Interface mutations in a minibinder against a bacterial DUF5659 domain-containing protein

Target sequence: MKKPLAFHDIYCVAFADLKGIPIKLTREGNRVIFLLPDEPNTYRVLGEFNNNPSLPLLDFVTHLKKIRAQMIALRG

Starting binder, 84 residues: SAMERILEFLAQKIRQIKASGGDPEKTARLVDIVAQLLNSKGYSDEEIEEFLRRARRAIIEITGDEAAADRFISELRARVRALQ

The predicted pose of the binder on its target:
């Protein structure tokens, strides 16, 4: 199994979550790290985020709030 | 290899940014994404510098703009250091 990609940027992670990429969170000291699978679909979605896509704004906000809540819960 | 996948990703996105007029915001986001991809792999300083040399060459080949390539690489190096 490939080592997962480790991201700190909640915005690109929330976009990836909206696109169906399985996101795992892990604690490293006092920080939360977002883990994405190292596979072709992840790279495609990261590229889409980079391209400033049009998307349903409130759907993105929903995913951002979900990821932020998970992050806060993991910190304790 | 993981380095080649990241280089291909970078090259693909540089071509797309050039084709769409060279948007500075897309360029800045690309630096952030590539830095996080490199950080995910735990590369040594030597491996990072090898990536940067290859990335610089690719950007120059795609854009024909050595100064823009140097700026991109400088920002990418700084972002990678900030994540370490």
């Amino acid at each position: 199994m490939k080592k997962p990609l480790a991201f700190h940027d909640i915005y690109c992670v929330a976009f990836a979550d909206l696109k169906g990429i399985p996101i795992k969170l892990t604690r490293e000291g006092n920080r939360v790290i977002f883990l994405l699978p190292d596979e072709p679909n992840t790279y495609r979605v990261l590229g889409e985020f980079n391209n400033n896509p049009s998307l349903p704004l409130l759907d993105f906000v929903t995913h951002l709030k979900k990821i932020r809540a998970q992050m806060i819960a993991l910190r304790g | 290899s993981a380095m080649e996948r990241i280089l291909e990703f970078l090259a693909q996105k540089i071509r797309q940014i050039k084709a769409s007029g060279g948007d500075p915001e897309k360029t800045a986001r690309l630096v952030d994404i590539v830095a996080q991809l490199l950080n995910s792999k735990g590369y040594s300083d030597e491996e990072i510098e090898e990536f940067l040399r290859r990335a610089r060459r690719a950007i120059i080949e795609i854009t024909g703009d050595e100064a823009a390539a140097d700026r991109f690489i400088s920002e990418l190096r700084a972002r990678v250091r900030a994540l370490q």

The site on the DUF5659 protein combines a strand and its flanking loops (K2 to D9) with a mostly helical stretch (D38 to N51). Binder F9, on helix 1, and I33 and L37, on helix 2, cover a hydrophobic patch formed by target L5, F7, Y43 and L46. Around this patch, binder Q36 and S40 hydrogen bond to the target backbone, binder R5 and K41 pair with target D38, and binder K26, R29 and L30 face target N50 and N51.

No binding was measured, and all structures and effects described are computed predictions. Each variant is made from the running best binder and compared with it.

With R5A, the binder is predicted to hold the target about as firmly as before. Shortening this helix 1 arginine removes a salt bridge to target D38, but also a positive charge close to target K2, and the two effects may offset each other. The starting design remains the running best.

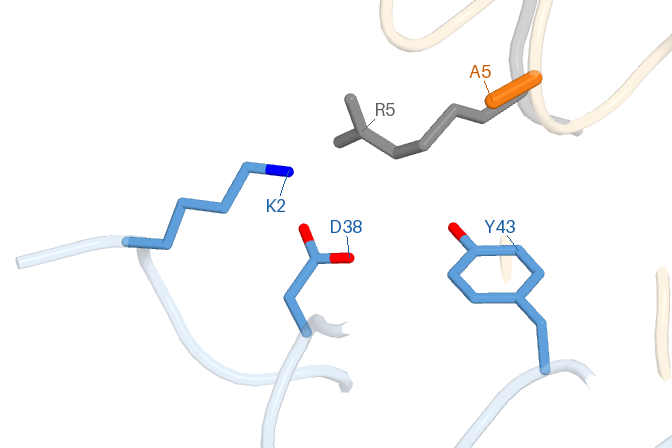
R5A near target K2, D38 and Y43, with the old side chain in gray, the new one in orange and target residues in blue. Dashes in these pictures mark polar contacts in a single prediction; a bond that most other predictions lack is treated as absent in the text.

If we introduce K13Q, we see tighter predicted binding. The helix 1 lysine rests against target G47, whereas the glutamine hydrogen bonds to target N51, and binder K26 and R29 gain hydrogen bonds to target N50. A neutral amide, able to both donate and accept, plausibly suits these asparagines. K13Q is carried forward.

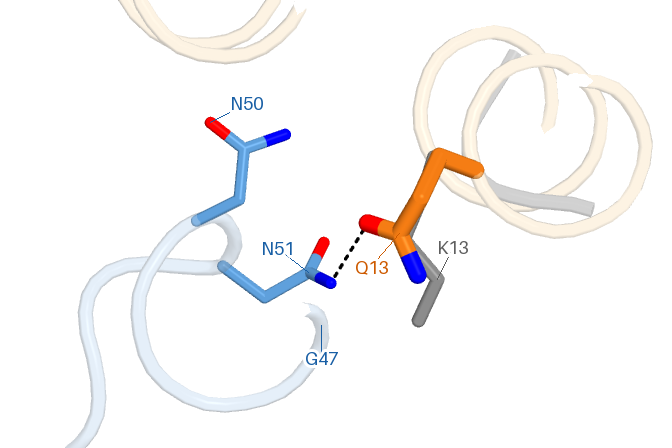
K13Q with target G47, N50 and N51.

R5Y+F9H+Q16S on the binder sends predicted binding far below the running best. Within helix 1, S16 keeps the hydrogen bond to target N51, but Y5 loses the salt bridge to target D38, and H9 retains target Y43 and L46 while losing G47. The more polar histidine may suit this patch poorly, although its effect is not isolated. The variant is dropped.

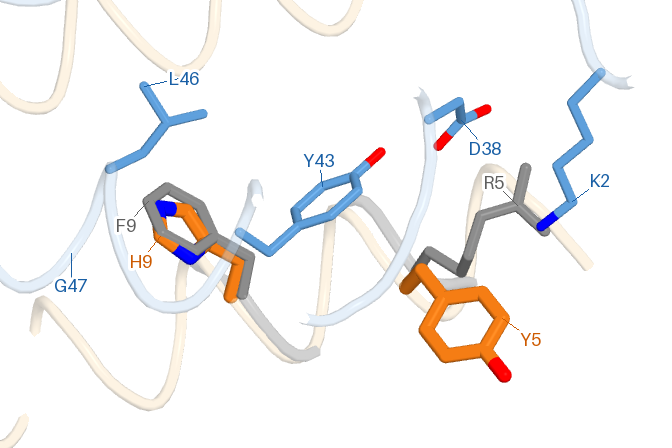
F9H and R5Y with target K2, D38, Y43, L46 and G47.

I33V weakens modelled binding and is not kept. This helix 2 residue stays against target F7 but exchanges target N50 for L46, and binder R29 loses a hydrogen bond to target N50. The extra carbon of isoleucine probably helps span the hydrophobic patch and its polar edge.

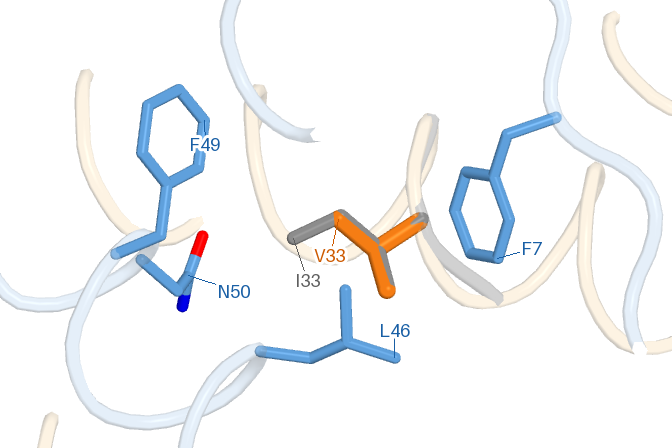
I33V with target F7, L46, F49 and N50.

As for F9M+I17T+I33V+K41R, the binder ends up binding far worse in the prediction, and the set is discarded. No reliable bound arrangement emerges, so the new contacts are unknown. The variant repeats the unfavorable I33V, removes the aromatic ring lying against target Y43 and L46, alters a residue grazing target N50, and replaces the lysine that engages target K3 and D38.

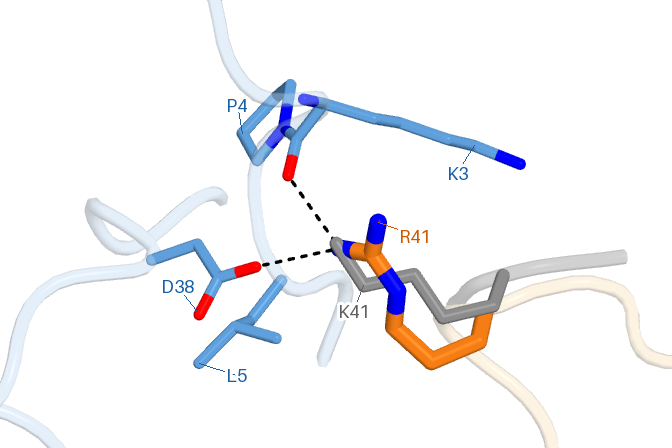
K41R with target K3, P4, L5 and D38.

L30P, set against the running best, is predicted to be weaker and is not retained. The backbone hydrogen bond from binder position 30 to target N50 disappears, as do bonds from binder K26 and R29 to that residue. Proline lacks an amide hydrogen and likely distorts this part of helix 2.

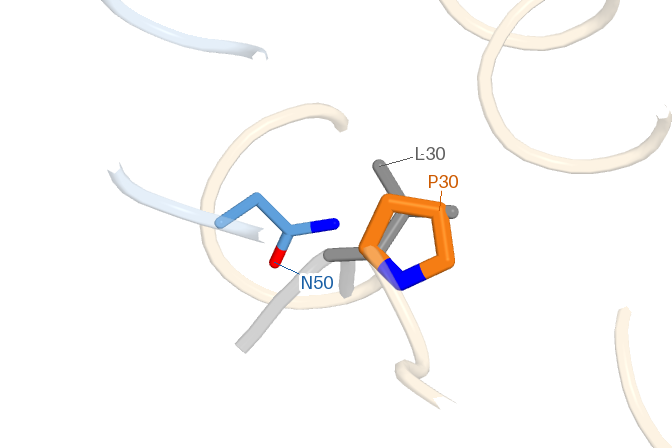
L30P beside target N50.

With I17G+R29K+L30F+L37K, the binder is expected to hold the target far less firmly, and it can no longer be placed with confidence. The first three mutations alter residues facing target N50, while L37K puts a charge where leucine meets target L5, F7 and Y43. Burying that charge is one plausible cost. None of these mutations is kept.

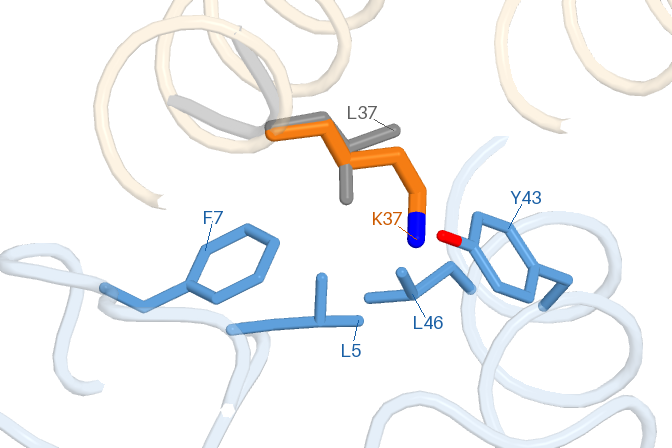
L37K, with the variant laid onto the earlier design's pose, near target L5, F7, Y43 and L46.

Introducing Q12P+I14V+S20R+K26Q gives tighter predicted binding and a new running best. Binder positions 12 and 14 have no persistent target contact before or after. On helix 1, R20 makes a hydrogen bond to target N51 that the short serine lacked. On helix 2, Q26 lies against target N50 and bonds to its backbone, whereas the lysine lay against target N51. These gains may outweigh the bonds lost from binder Q13 to target N51 and from binder R29 to the target N50 backbone, but no single mutation can be credited.

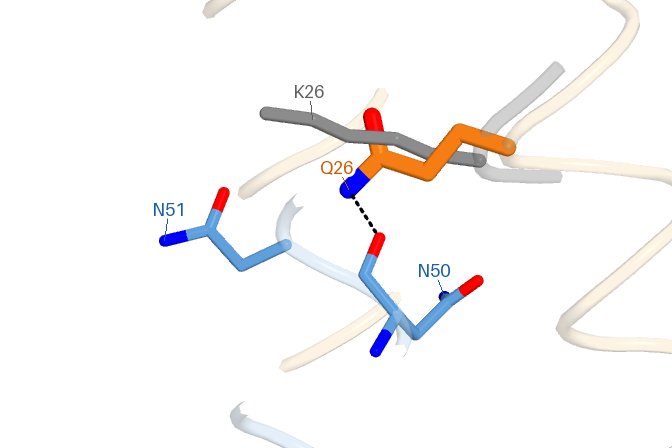
K26Q with target N50 and N51.

Q13H+R29T+L30I on the binder brings computed binding sharply down, and the set is dropped. H13 preserves the contacts with target G47 and N50, and I30 engages target N50 more closely. T29 touches target F49 and N50 but lacks the arginine's hydrogen bond to N50, and binder R20 loses its bond to target N51. These polar losses may matter more than the added packing.

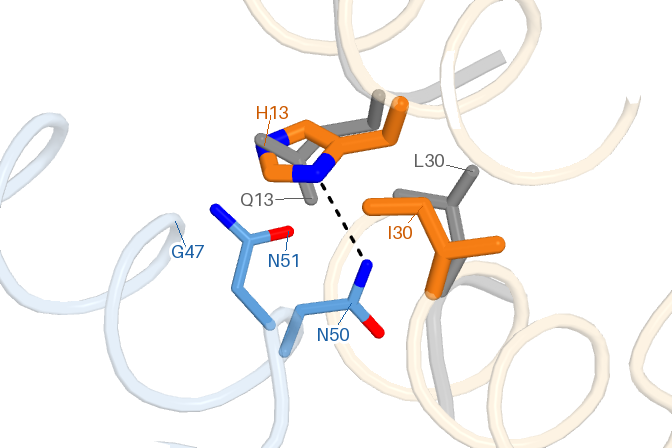
Q13H and L30I with target G47, N50 and N51.

F9L+R29K+S40T greatly weakens predicted binding, leaves the complex uncertain and is rejected. The mutations look conservative, yet each alters a working contact: the ring against target Y43, L46 and G47, the arginine bonded to target N50, and the serine bonded to the backbone of target A6. A branched threonine might crowd the strand, but the effects cannot be separated.

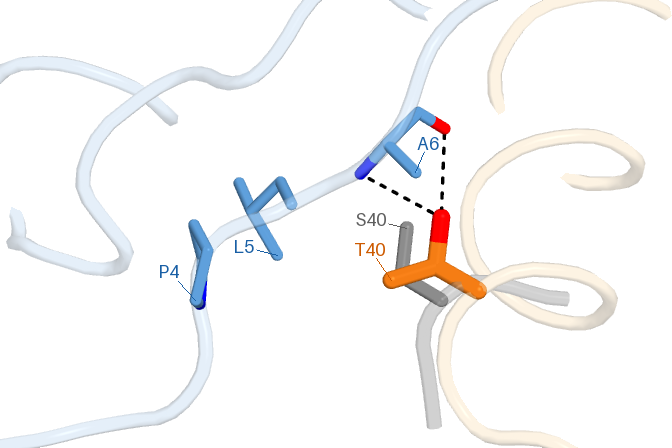
S40T with target P4, L5 and A6.

As for R57E, the binder is predicted to bind about as well as before. This helix 3 position makes no lasting target contact with either charge, which probably explains the tolerance. Although binder R29 regains a bond to the backbone of target N50, the running best stays as it is.

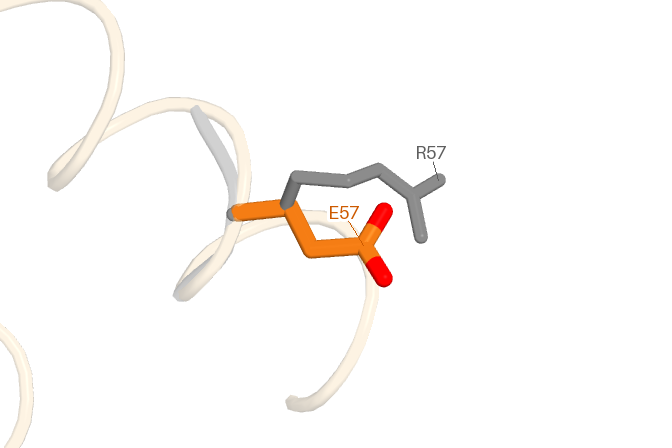
R57E, with no target residue close enough to be drawn.

R29K+Q36E+N39Q, compared with the running best, is far weaker in the model and is not kept. No dependable bound structure is available to inspect. Beforehand, binder R29 bonds to target N50, binder N39 skims target H8, and binder Q36 lies on target F7 while bonding to the H8 and D9 backbone. Glutamate cannot donate hydrogen bonds as glutamine does, and may also be repelled by target D9.

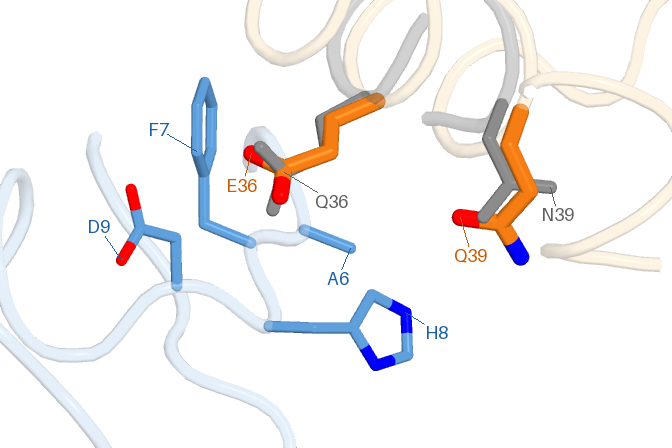
Q36E and N39Q, with the variant laid onto the earlier design's pose, near target A6, F7, H8 and D9.

With Q26E, the binder is predicted to hold the target less firmly, so glutamine stays. The glutamate loses the hydrogen bond to the backbone of target N50 and only brushes that residue. Binder R29 also loses its bond to target N50, although binder L30 gains one. Since the side chain's shape hardly changes, the missing amide donor or the new charge is the likely cause.

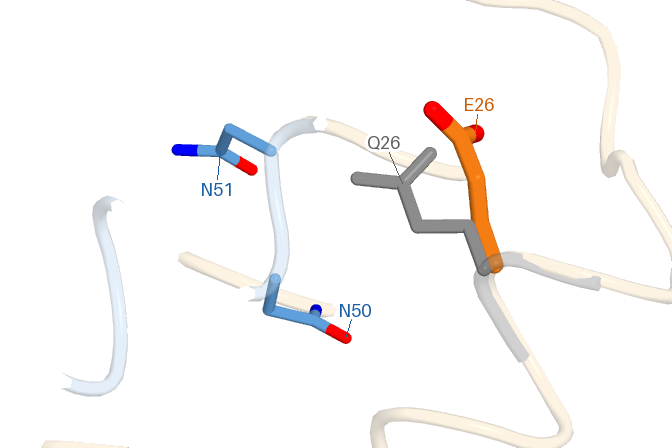
Q26E with target N50 and N51.

If we introduce R5Y+Q26G+R29K+L30I, we see much looser modelled binding. Y5 gives up the salt bridge to target D38 for glancing contact with target P40 and Y43. K29 and I30 rest against target N50, but the hydrogen bonds to it from binder positions 26 and 29 are gone. This again suggests that packing is a poor substitute for polar bonds here, and the variant is set aside.

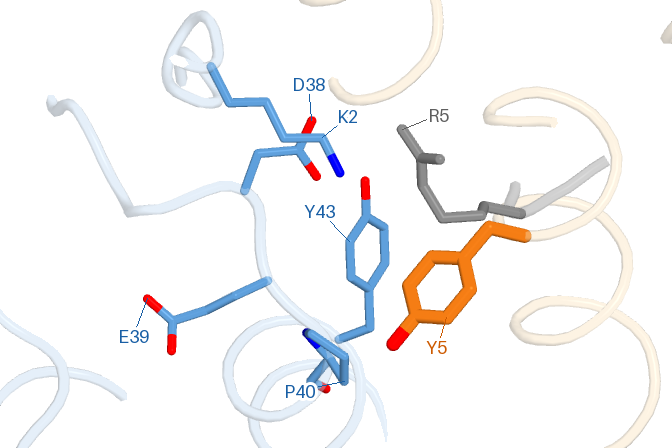
R5Y with target K2, D38, E39, P40 and Y43.

R5F+R29L+L30N+S40N on the binder puts predicted binding far below the running best, which is retained. The variant cannot be positioned reliably. It replaces the arginines that bond to target D38 and N50 with nonpolar residues, makes a leucine near target N50 polar, and enlarges the serine beside the target strand. Any of these could contribute.

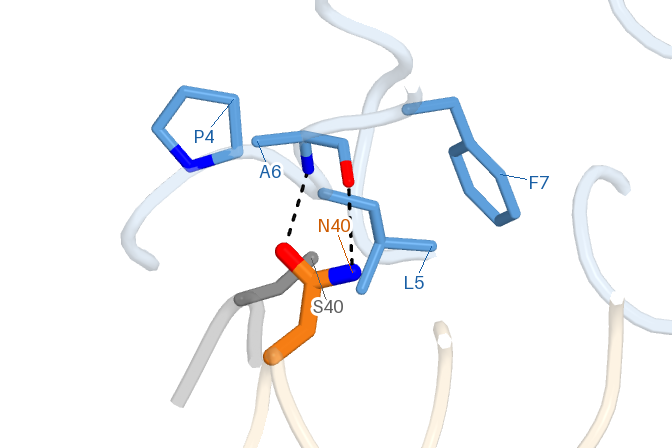
S40N with target P4, L5, A6 and F7.

L30I+Q36G+L83I greatly weakens computed binding and is dropped. I30 adds contact with target N50, but G36 loses the bonds to the target H8 and D9 backbone and most contact with target F7. On helix 4, I83 leaves target H8 and only grazes target R31. Binder Q13 also disengages from target G47 and N50, so the cost may be spread over both ends of the site.

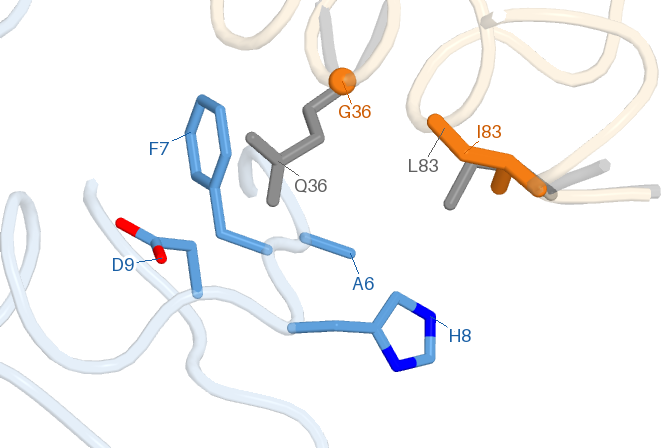
Q36G and L83I with target A6, F7, H8 and D9.

As for Q16T+L37I+L83S, the binder ends up binding better in the prediction and becomes the running best. The mutated residues' own contacts do not explain this: T16 draws back from target N51, I37 keeps target F7 and Y43 but loses L5, and S83 releases target H8. The benefit may be indirect, since binder Q13 gains a bond to the target G47 backbone and binder Q26 and R29 gain bonds to target N50, although binder R20 loses one to target N51.

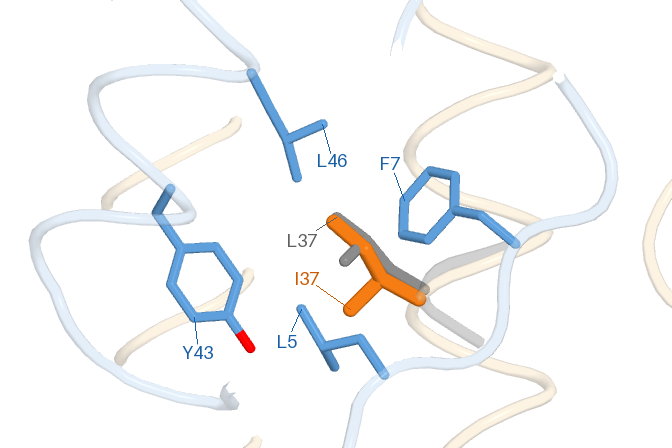
L37I with target L5, F7, Y43 and L46.

Q13V+Q26H+I37L, against the running best, is predicted to be far weaker and is not adopted. L37 recovers target L5, and H26 still bonds to target N50 and N51. V13, however, merely rests against target N50, where glutamine hydrogen bonded to target G47, N50 and N51, and binder R29 loses a bond to target N50. The thinner polar network is the likeliest explanation.

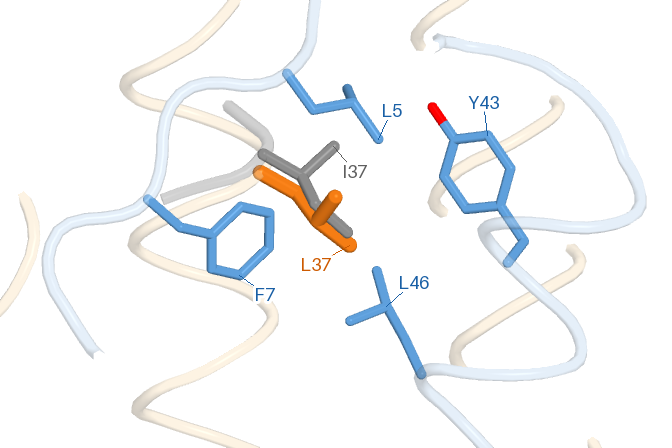
I37L with target L5, F7, Y43 and L46.

The best design overall carries Q12P+K13Q+I14V+Q16T+S20R+K26Q+L37I+L83S. It is predicted to bind far better than the starting design, and its interface is modelled with confidence.

Final sequence: SAMERILEFLAPQVRTIKARGGDPEQTARLVDIVAQILNSKGYSDEEIEEFLRRARRAIIEITGDEAAADRFISELRARVRASQ

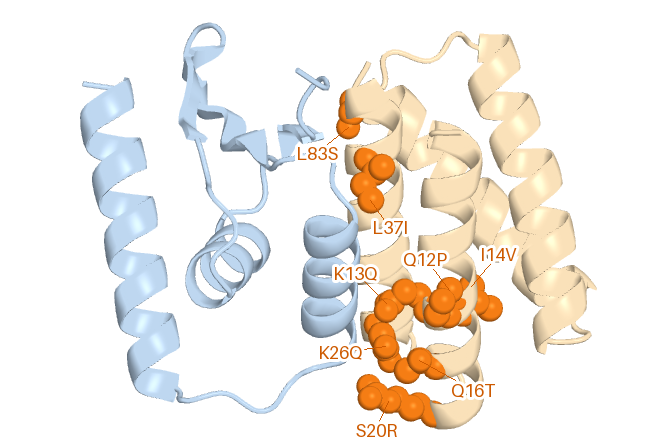
The final complex, with the target in pale blue, the binder in pale orange and side chains that differ from the start as orange spheres.

The predictions favor a binder that surrounds target N50 and N51 with hydrogen bonding side chains. Single mutations support glutamine over lysine at binder position 13 and over glutamate at 26, and arginines at 20 and 29 complete the network. Every variant replacing binder R29 fares far worse, though always alongside other mutations. Over target F7, Y43 and L46, the favored design places hydrophobic F9, I33 and I37, with isoleucine preferred to valine at 33. Binder Q36 and the small S40 bond to the backbone in and beside the target strand, and binder K41 pairs with target D38.

Binder R5A and R57E appear neutral. The predictions argue against proline at binder position 30, a negative charge at 26 and a smaller side chain at 33. Less directly, the combined variants warn against losing the phenyl ring at 9, placing a charge at 37, enlarging 40, or removing side chain hydrogen bond donors at 13, 29 and 36.